Mutating a minibinder against an archaeal resolvase HTH domain-containing protein

The target is an archaeal resolvase HTH domain-containing protein, or possibly one domain of it: MSGEIIFEKRRRRKRKLMISENKVIFRKRLEHVFELPSDIAEWARKNVDILDWLVFDSPISAALRHPHSVRTLMYLLYARAQGIPIAQIAKRLDIAHEQLYRLERLLAKAGLKDTIYTLLRTKAAKEE

The starting minibinder is: GILERIRRFRSSLRKFARIVVEALEMAGGEEAREIIRLALEQMARMYRRFMRELREELEEEQQ

Predicted starting complex, target first:
């Protein structure tokens, strides 16, 4: 369960074959490769079941078809699970605040916000 | 189709329930109660949405 070799679902732009611990690969259902800072990647691997469900099986899955939306969602959830202010994570990762807030509003509209945040915080808080 | 929609709902609900159970195994008393409340509300919402979508699809097929 770690960084893996990424193949074939190329974008033709600027695909690099990268073998790195910074990658998160969502199972066989969607072969997206996400280069994430190592701390976020480790968090994502620990929470892959929740992330996979949100992206592929949840009420908001249709809004998460593009890799950018999935990446932004991981950033939002990481920040909220870790208690990091949105402004801080947006600045660190050079993304617009509004993109994060838009996904948070999407979660709220689907009734998922409190549920997902509580689940993620519970997993983060036990014993470690 | 109808069968595909039922199968997706079942899979989605089962996966969500598994996530909830894993969280409950780590939660303390009051936290566990809050998780259960949130999970039940979410499952009810998913079920209502599923039933609405299924009903609409059946009505379209019967015309």
């Amino acid at each position: 369960m770690s960084g893996e070799i990424i193949f074939e679902k190329r974008r033709r732009r600027k695909r690099k074959l990268m073998i790195s611990e910074n990658k998160v690969i969502f199972r066989k259902r969607l072969e997206h490769v996400f280069e994430l800072p190592s701390d976020i990647a480790e968090w994502a691997r620990k929470n892959v079941d929740i992330l996979d469900w949100l992206v592929f099986d949840s009420p908001i899955s249709a809004a998460l078809r593009h890799p950018h939306s999935v990446r932004t969602l991981m950033y939002l959830l990481y920040a909220r699970a870790q208690g990091i202010p949105i402004a801080q994570i947006a600045k660190r990762l050079d993304i617009a605040h509004e993109q994060l807030y838009r996904l948070e509003r999407l979660l709220a509209k689907a009734g998922l916000k409190d549920t997902i945040y509580t689940l993620l915080r519970t997993k983060a808080a036990k014993e470690e | 189709g109808i069968l595909e929609r039922i199968r997706r709902f079942r899979s989605s609900l089962r996966k969500f329930a598994r996530i909830v159970v894993e969280a409950l195994e780590m939660a303390g008393g009051e936290e566990a109660r809050e998780i259960i409340r949130l999970a039940l509300e979410q499952m009810a919402r998913m079920y209502r949405r599923f039933m609405r979508e299924l009903r609409e699809e059946l009505e379209e097929e019967q015309q």

All structures and effects on binding described here come from calculation, not from experiment.

The first variant makes three binder mutations: S11->R, R49->H and L54->V. On helix 1, S11 just grazes target D57. On helix 2, R49 rests against target P59 and hydrogen-bonds to its backbone, while L54 has no lasting contact. The variant is predicted to bind more tightly and becomes the parent for further mutations. R11 forms a salt bridge with target D57, and H49 lets go of target P59. The new charge pair is the likeliest source of the gain, though it is not tested alone.

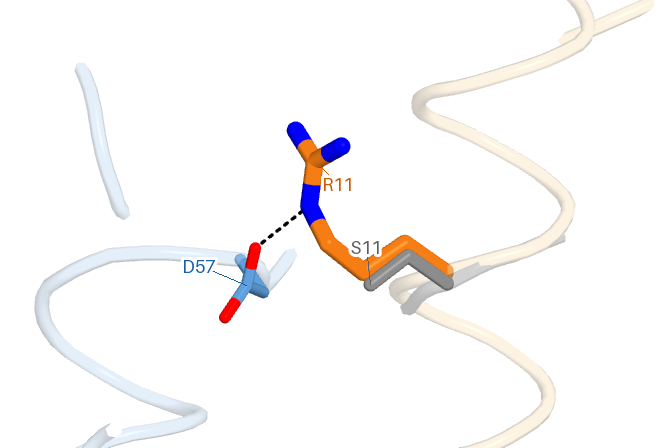
S11->R beside target D57, with the old side chain in gray, the new one in orange and the target residue in blue. These views use one predicted model apiece and draw its polar contacts as dashes; the text counts only contacts that most of the models share.

Next come S12->A, F16->W and E31->H. In the parent, S12 hydrogen-bonds to target W53 and the backbone of D57, F16 lies against target W53 and T115, and E31 hydrogen-bonds to target T122. The calculation strongly disfavors the combination and yields no reliable bound structure. Tryptophan may be too large for the space F16 fills, but the other mutations could also be responsible.

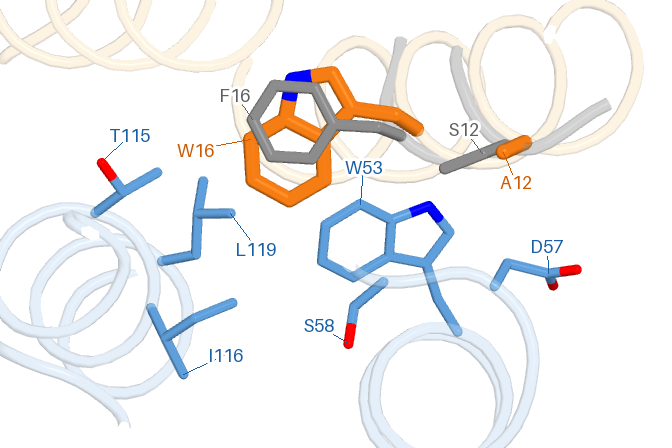
F16->W and S12->A, with target residues including W53, D57 and T115.

Another variant combines F16->Y, L38->I and M46->P. Binder F16 and M46 both touch target W53, and L38 lies along target D114, T115 and T118. Binding is predicted to be much weaker, and the binder cannot be placed with confidence. Proline, which lacks the backbone NH that a helix needs, is a plausible cause within helix 2.

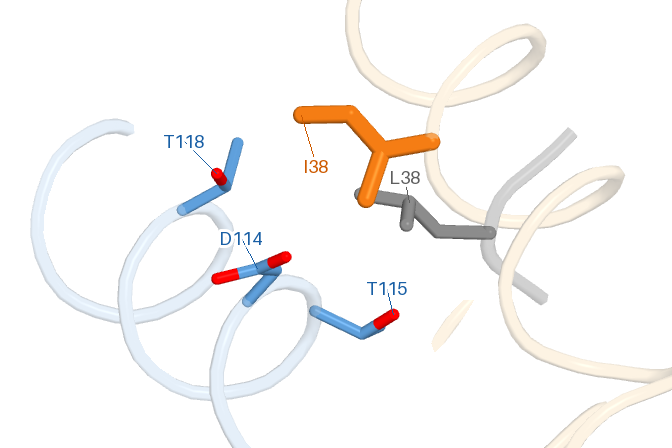
L38->I beside target D114, T115 and T118.

The single mutation Q42->V replaces a helix 2 glutamine that touches target L112. It is predicted to be beneficial and is carried forward. V42 contacts both L112 and T115 of the target. Binder L38 gains a backbone hydrogen bond to target T115, while binder R45 loses a hydrogen bond to the backbone of target G111. A compact nonpolar side chain probably suits the leucine and the threonine methyl group better than a long polar one does.

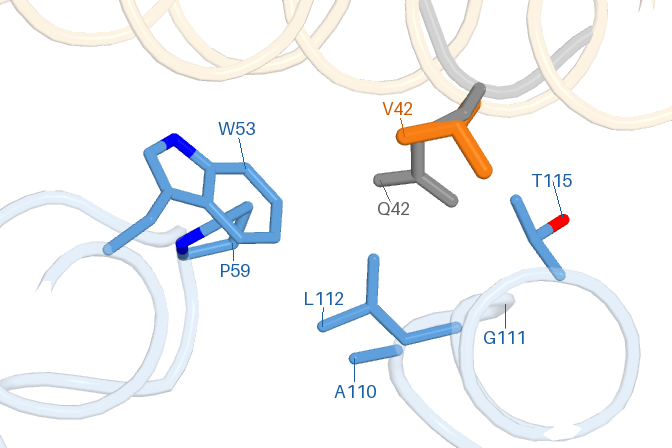
Q42->V among target residues including W53, L112 and T115.

On this parent, K15->H, L38->H and R45->V are made together. K15, on helix 1, forms salt bridges with target D52 and D57, L38 covers target D114, T115 and T118, and R45 leans on target G111. The set is predicted to be strongly deleterious. H15 trades the salt bridges for hydrogen bonds to target D57 and the D49 backbone, and touches target D52 and W53. H38 keeps the leucine's partners, V45 hardly reaches the target, and binder V42 and H49 pick up target W53 and P59, respectively. Those gains may not repay the loss of a positive charge beside the aspartates and the more polar side chain at 38.

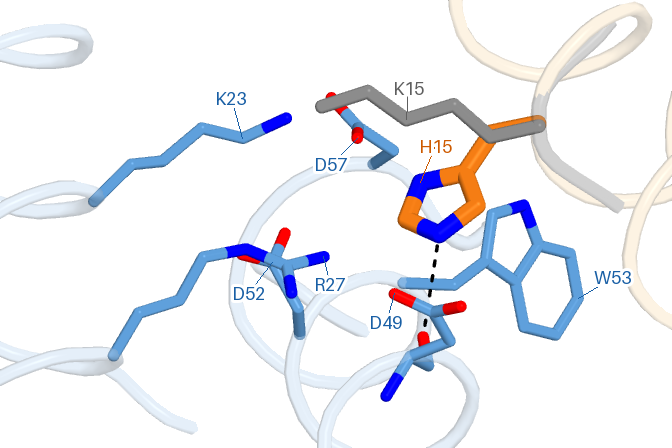
K15->H near target D49, D52, W53 and D57, with the old binder overlaid on the new pose.

The next variant carries R11->Q, L38->F, A39->E and R45->E. R11 pairs with target D57, L38 sits against target T115 and its neighbors, A39 skims the same threonine, and R45 touches target G111. The variant is strongly disfavored by the calculation, and no dependable complex emerges. Removing arginines and adding glutamates may be costly against a site rich in aspartate.

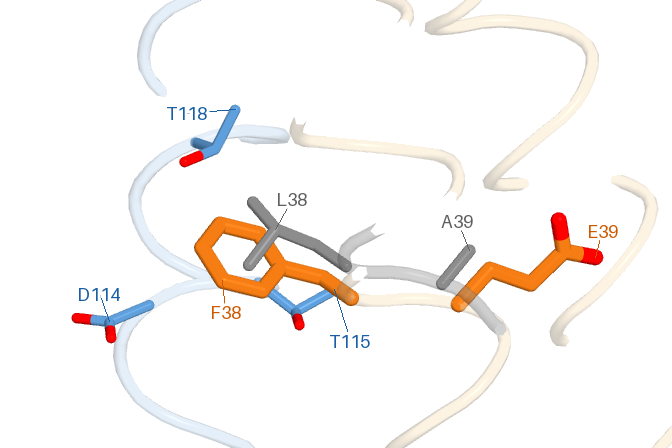
L38->F and A39->E facing target D114, T115 and T118.

L38->F is then combined with R11->H, M26->Y and E31->D. Besides the leucine's contacts around target T115, this involves the R11 bridge to target D57, the M26 contact with target K123 and K126, and the E31 hydrogen bond to target T122. Predicted binding is far weaker, with the binder's position uncertain. Rings at 26 and 38 may fit poorly, and the shorter residues at 11 and 31 may not reach their partners.

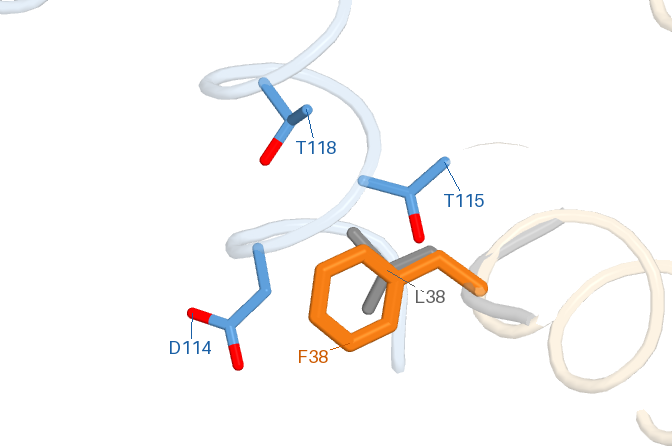
L38->F near target D114, T115 and T118, with the variant overlaid on the parent's pose.

R11->D, R45->P and M46->G alter the binder residues that meet target D57, target G111, and target W53 and P59, respectively. The calculation heavily disfavors this variant and offers no trustworthy geometry. An aspartate at 11 would be expected to repel target D57, and adjacent proline and glycine probably destabilize helix 2.

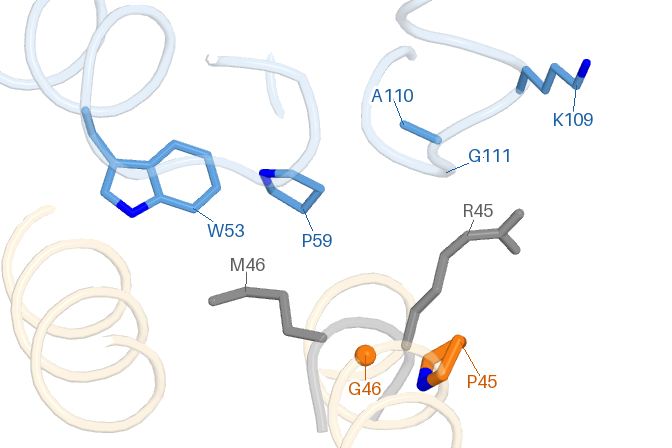
R45->P and M46->G, with target residues including W53, P59 and G111.

A further variant contains A23->P, E31->M, L38->A and A39->H. A23 lightly brushes target L119 and T122, E31 hydrogen-bonds to that threonine, and L38 and, marginally, A39 meet target T115. The mutations are predicted to be highly deleterious, leaving the binding mode unresolved. A proline in helix 1, the loss of a hydrogen-bonding carboxylate and a smaller nonpolar surface at 38 could each contribute.

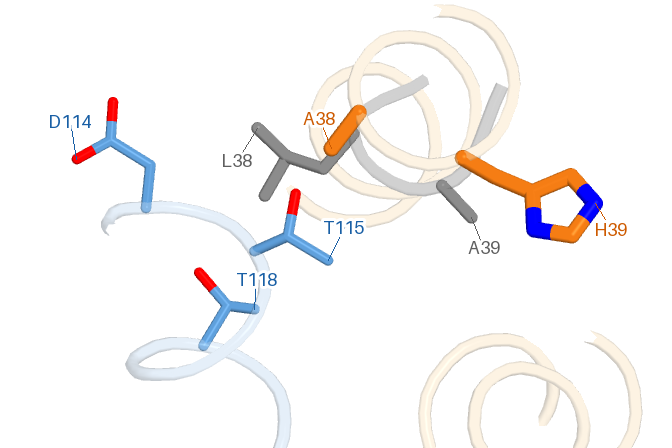
L38->A and A39->H beside target D114, T115 and T118.

Next are S12->G, R33->E, M43->R and R45->I. S12 hydrogen-bonds to target W53 and D57, and R45 touches target G111, whereas R33 and M43 on helix 2 make no persistent contact. The variant is favored by the calculation and becomes the parent. G12 keeps only the backbone hydrogen bond to target W53, and I45 spans target P59 and G111. Elsewhere, binder I19 gains target L119, V42 gains target W53, and H49 gains target P59. The smaller residue at 12 and the nonpolar one at 45 may let the helices seat more closely, but their effects cannot be separated.

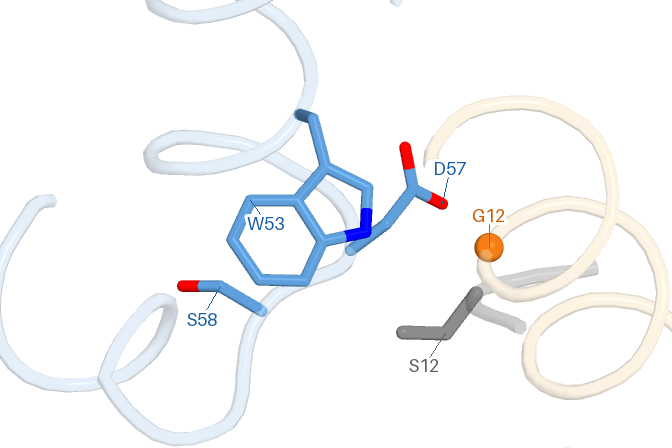
S12->G beside target W53, D57 and S58.

M26->E, L40->R and M51->L follow. M26 lies against target K123 and K126, with a backbone hydrogen bond to the latter, while L40 and M51 have no steady partner on the target. The set is predicted to be neutral, so the parent stays. E26 still touches target K126 and forms a salt bridge with it, but gives up the backbone bond and target K123. The charge pair may roughly offset those losses.

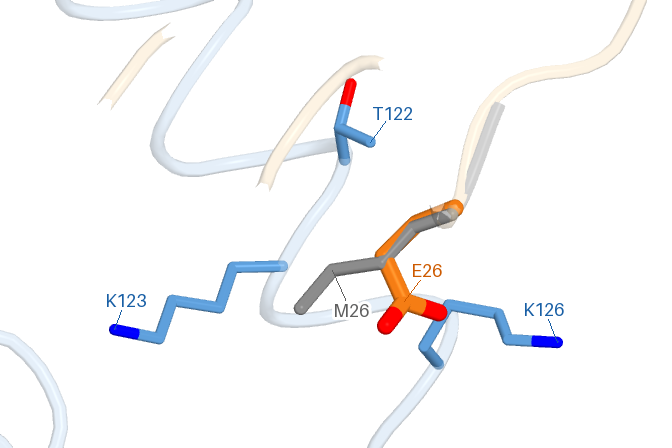
M26->E near target T122, K123 and K126.

H49->R restores the starting residue where histidine now touches target P59. Predicted binding is essentially unchanged, and H49 is kept. R49 contacts the proline and recovers the hydrogen bond to its backbone, which apparently adds little. This fits the idea that S11->R drove the first variant's gain, although the background now differs.

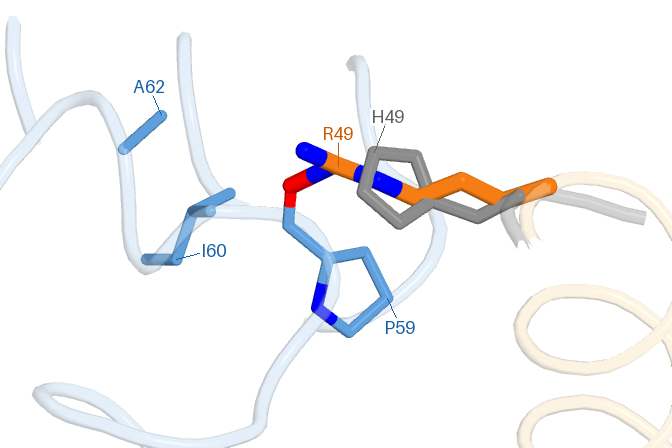
H49->R beside target P59, I60 and A62.

The next combination is R11->D, I19->Y and H49->I. R11 bridges to target D57, I19 on helix 1 nestles among target D49, I50, W53 and L119, and H49 meets target P59. The variant is predicted to bind much more weakly, without a credible bound arrangement. Charge reversal at 11 and crowding by tyrosine at 19 are both reasonable explanations.

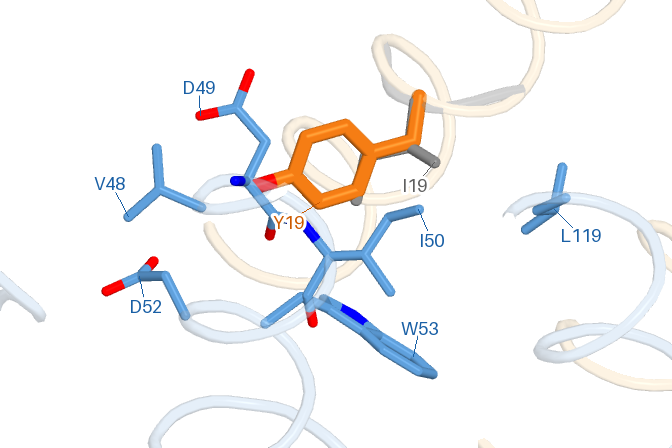
I19->Y near target D49, I50, W53 and L119, with the variant overlaid on the parent's pose.

R11->N, K15->R and I19->K all fall on helix 1, where R11 pairs with target D57, K15 pairs with target D52 and D57, and I19 covers the patch around target I50. The calculation strongly disfavors them and cannot settle on a complex. Arginine preserves the charge at 15, so suspicion falls more on the charge lost at 11 and the lysine placed among nonpolar groups.

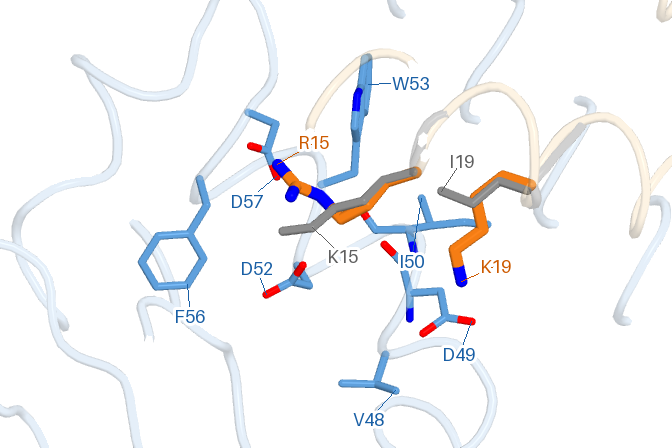
I19->K and K15->R near target I50, D52, W53 and D57, with the variant overlaid on the parent's pose.

Another variant brings together K15->E, I19->E, A27->W and I35->V. K15 and I19 engage the target's aspartates and nonpolar patch as before. A27, in the loop, grazes target T122, and I35 on helix 2 grazes target T118, L119 and T122. The predicted effect is severely deleterious, and the new contacts cannot be read reliably. Glutamates at 15 and 19 would probably be repelled by target D49, D52 and D57.

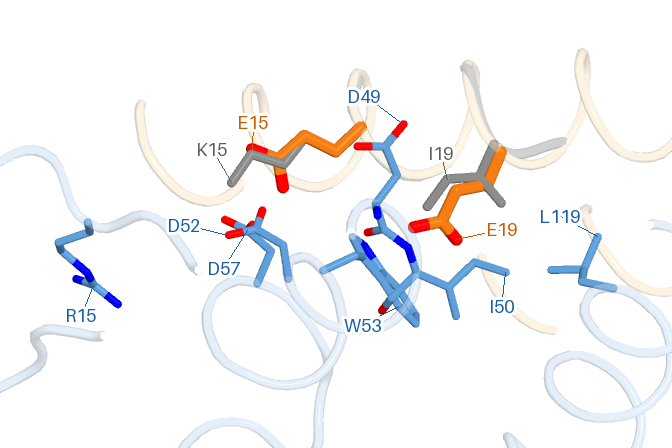
I19->E and K15->E near target D49, D52, W53 and D57, with the variant overlaid on the parent's pose.

I19->N, made alone, changes the residue lying against target D49, I50, W53 and L119. This variant is predicted to bind far more weakly, and no convincing placement is found. Asparagine is not far from isoleucine in size but is polar and less suited to a helix, which suggests that nonpolar contact here is central to the interface.

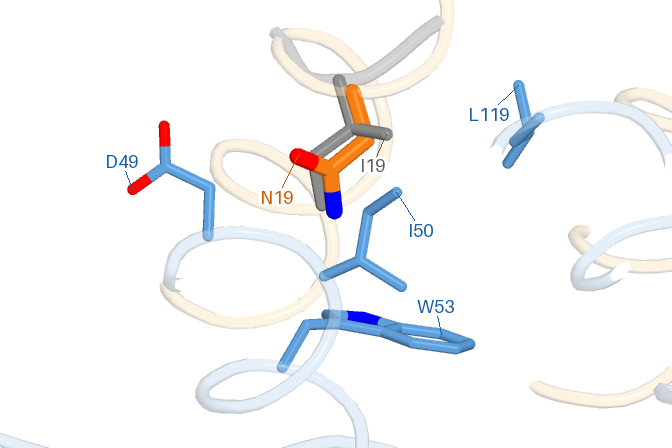
I19->N among target D49, I50, W53 and L119, with the variant overlaid on the parent's pose.

M26->F is also made alone, at the methionine lying along target K123 and K126. It is strongly disfavored by the calculation. With no dependable structure, contacts cannot explain the result. Since glutamate is tolerated here, the difficulty may be the rigid bulk of the ring.

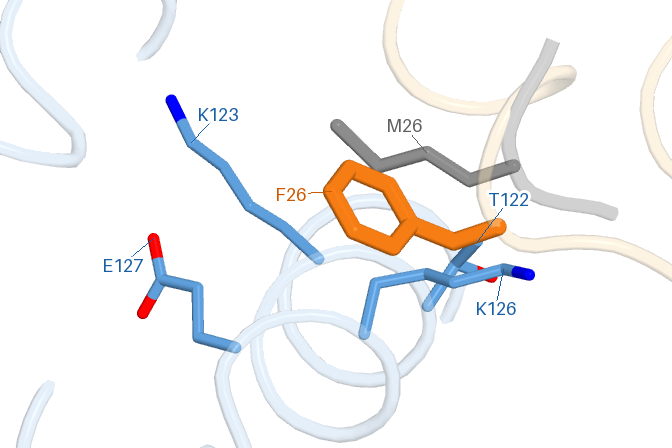
M26->F near target T122, K123, K126 and E127, with the variant overlaid on the parent's pose.

I19->V, M26->K and I45->G change the binder residues that meet the target's I50 patch, its K123 and K126, and its P59 and G111, respectively. Much weaker binding is predicted. V19 retains target D49 and I50 but loses W53 and L119. K26 keeps the contacts with target K126 but brings a positive charge near target K123. G45 no longer engages the target, and binder F16 loses target T115. Reduced nonpolar contact and charge repulsion probably act together.

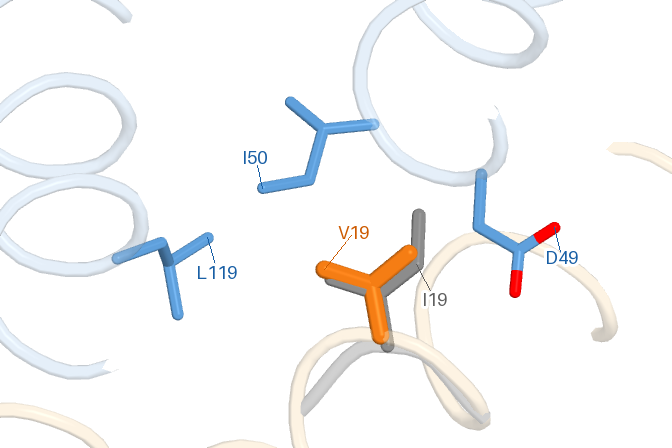
I19->V near target D49, I50 and L119, with the old binder overlaid on the new pose.

The best design overall carries S11->R, S12->G, R33->E, Q42->V, M43->R, R45->I, R49->H and L54->V. It has a confidently modelled interface and is predicted to bind much more tightly than the starting design. Its sequence is: GILERIRRFRRGLRKFARIVVEALEMAGGEEAEEIIRLALEVRAIMYRHFMREVREELEEEQQ

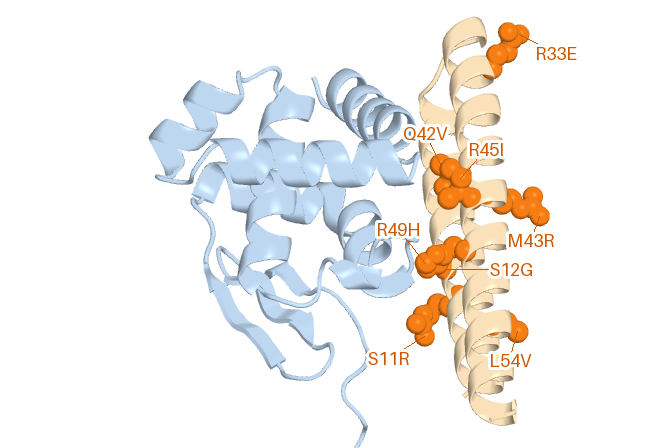
The whole final complex, with the target in pale blue, the binder in pale orange and side chains that differ from the start as orange spheres.

Against this target, the predictions favor a nonpolar center with positive charge beside it. Binder F16, I19, L38, V42 and M46 cover the surface formed by target I50, W53, L112, T115 and L119. Single mutations give the clearest evidence, favoring isoleucine over asparagine at 19 and valine over glutamine at 42. Grouped mutations suggest, less firmly, basic residues at 11 and 15 for target D52 and D57, glycine at 12, and isoleucine at 45 to reach target P59. Binder E31 supplies a hydrogen bond to target T122, position 26 accepts flexible methionine or glutamate beside the target's lysines, and position 49 takes histidine or arginine about equally well.

The predictions argue against a polar residue at binder position 19 and an aromatic ring at 26. With the caution due to mutations tested only in groups, they also disfavor acidic residues at 11 and 15, lysine at 26, proline within either helix, and enlarging or trimming the nonpolar side chains at 16, 19 and 38.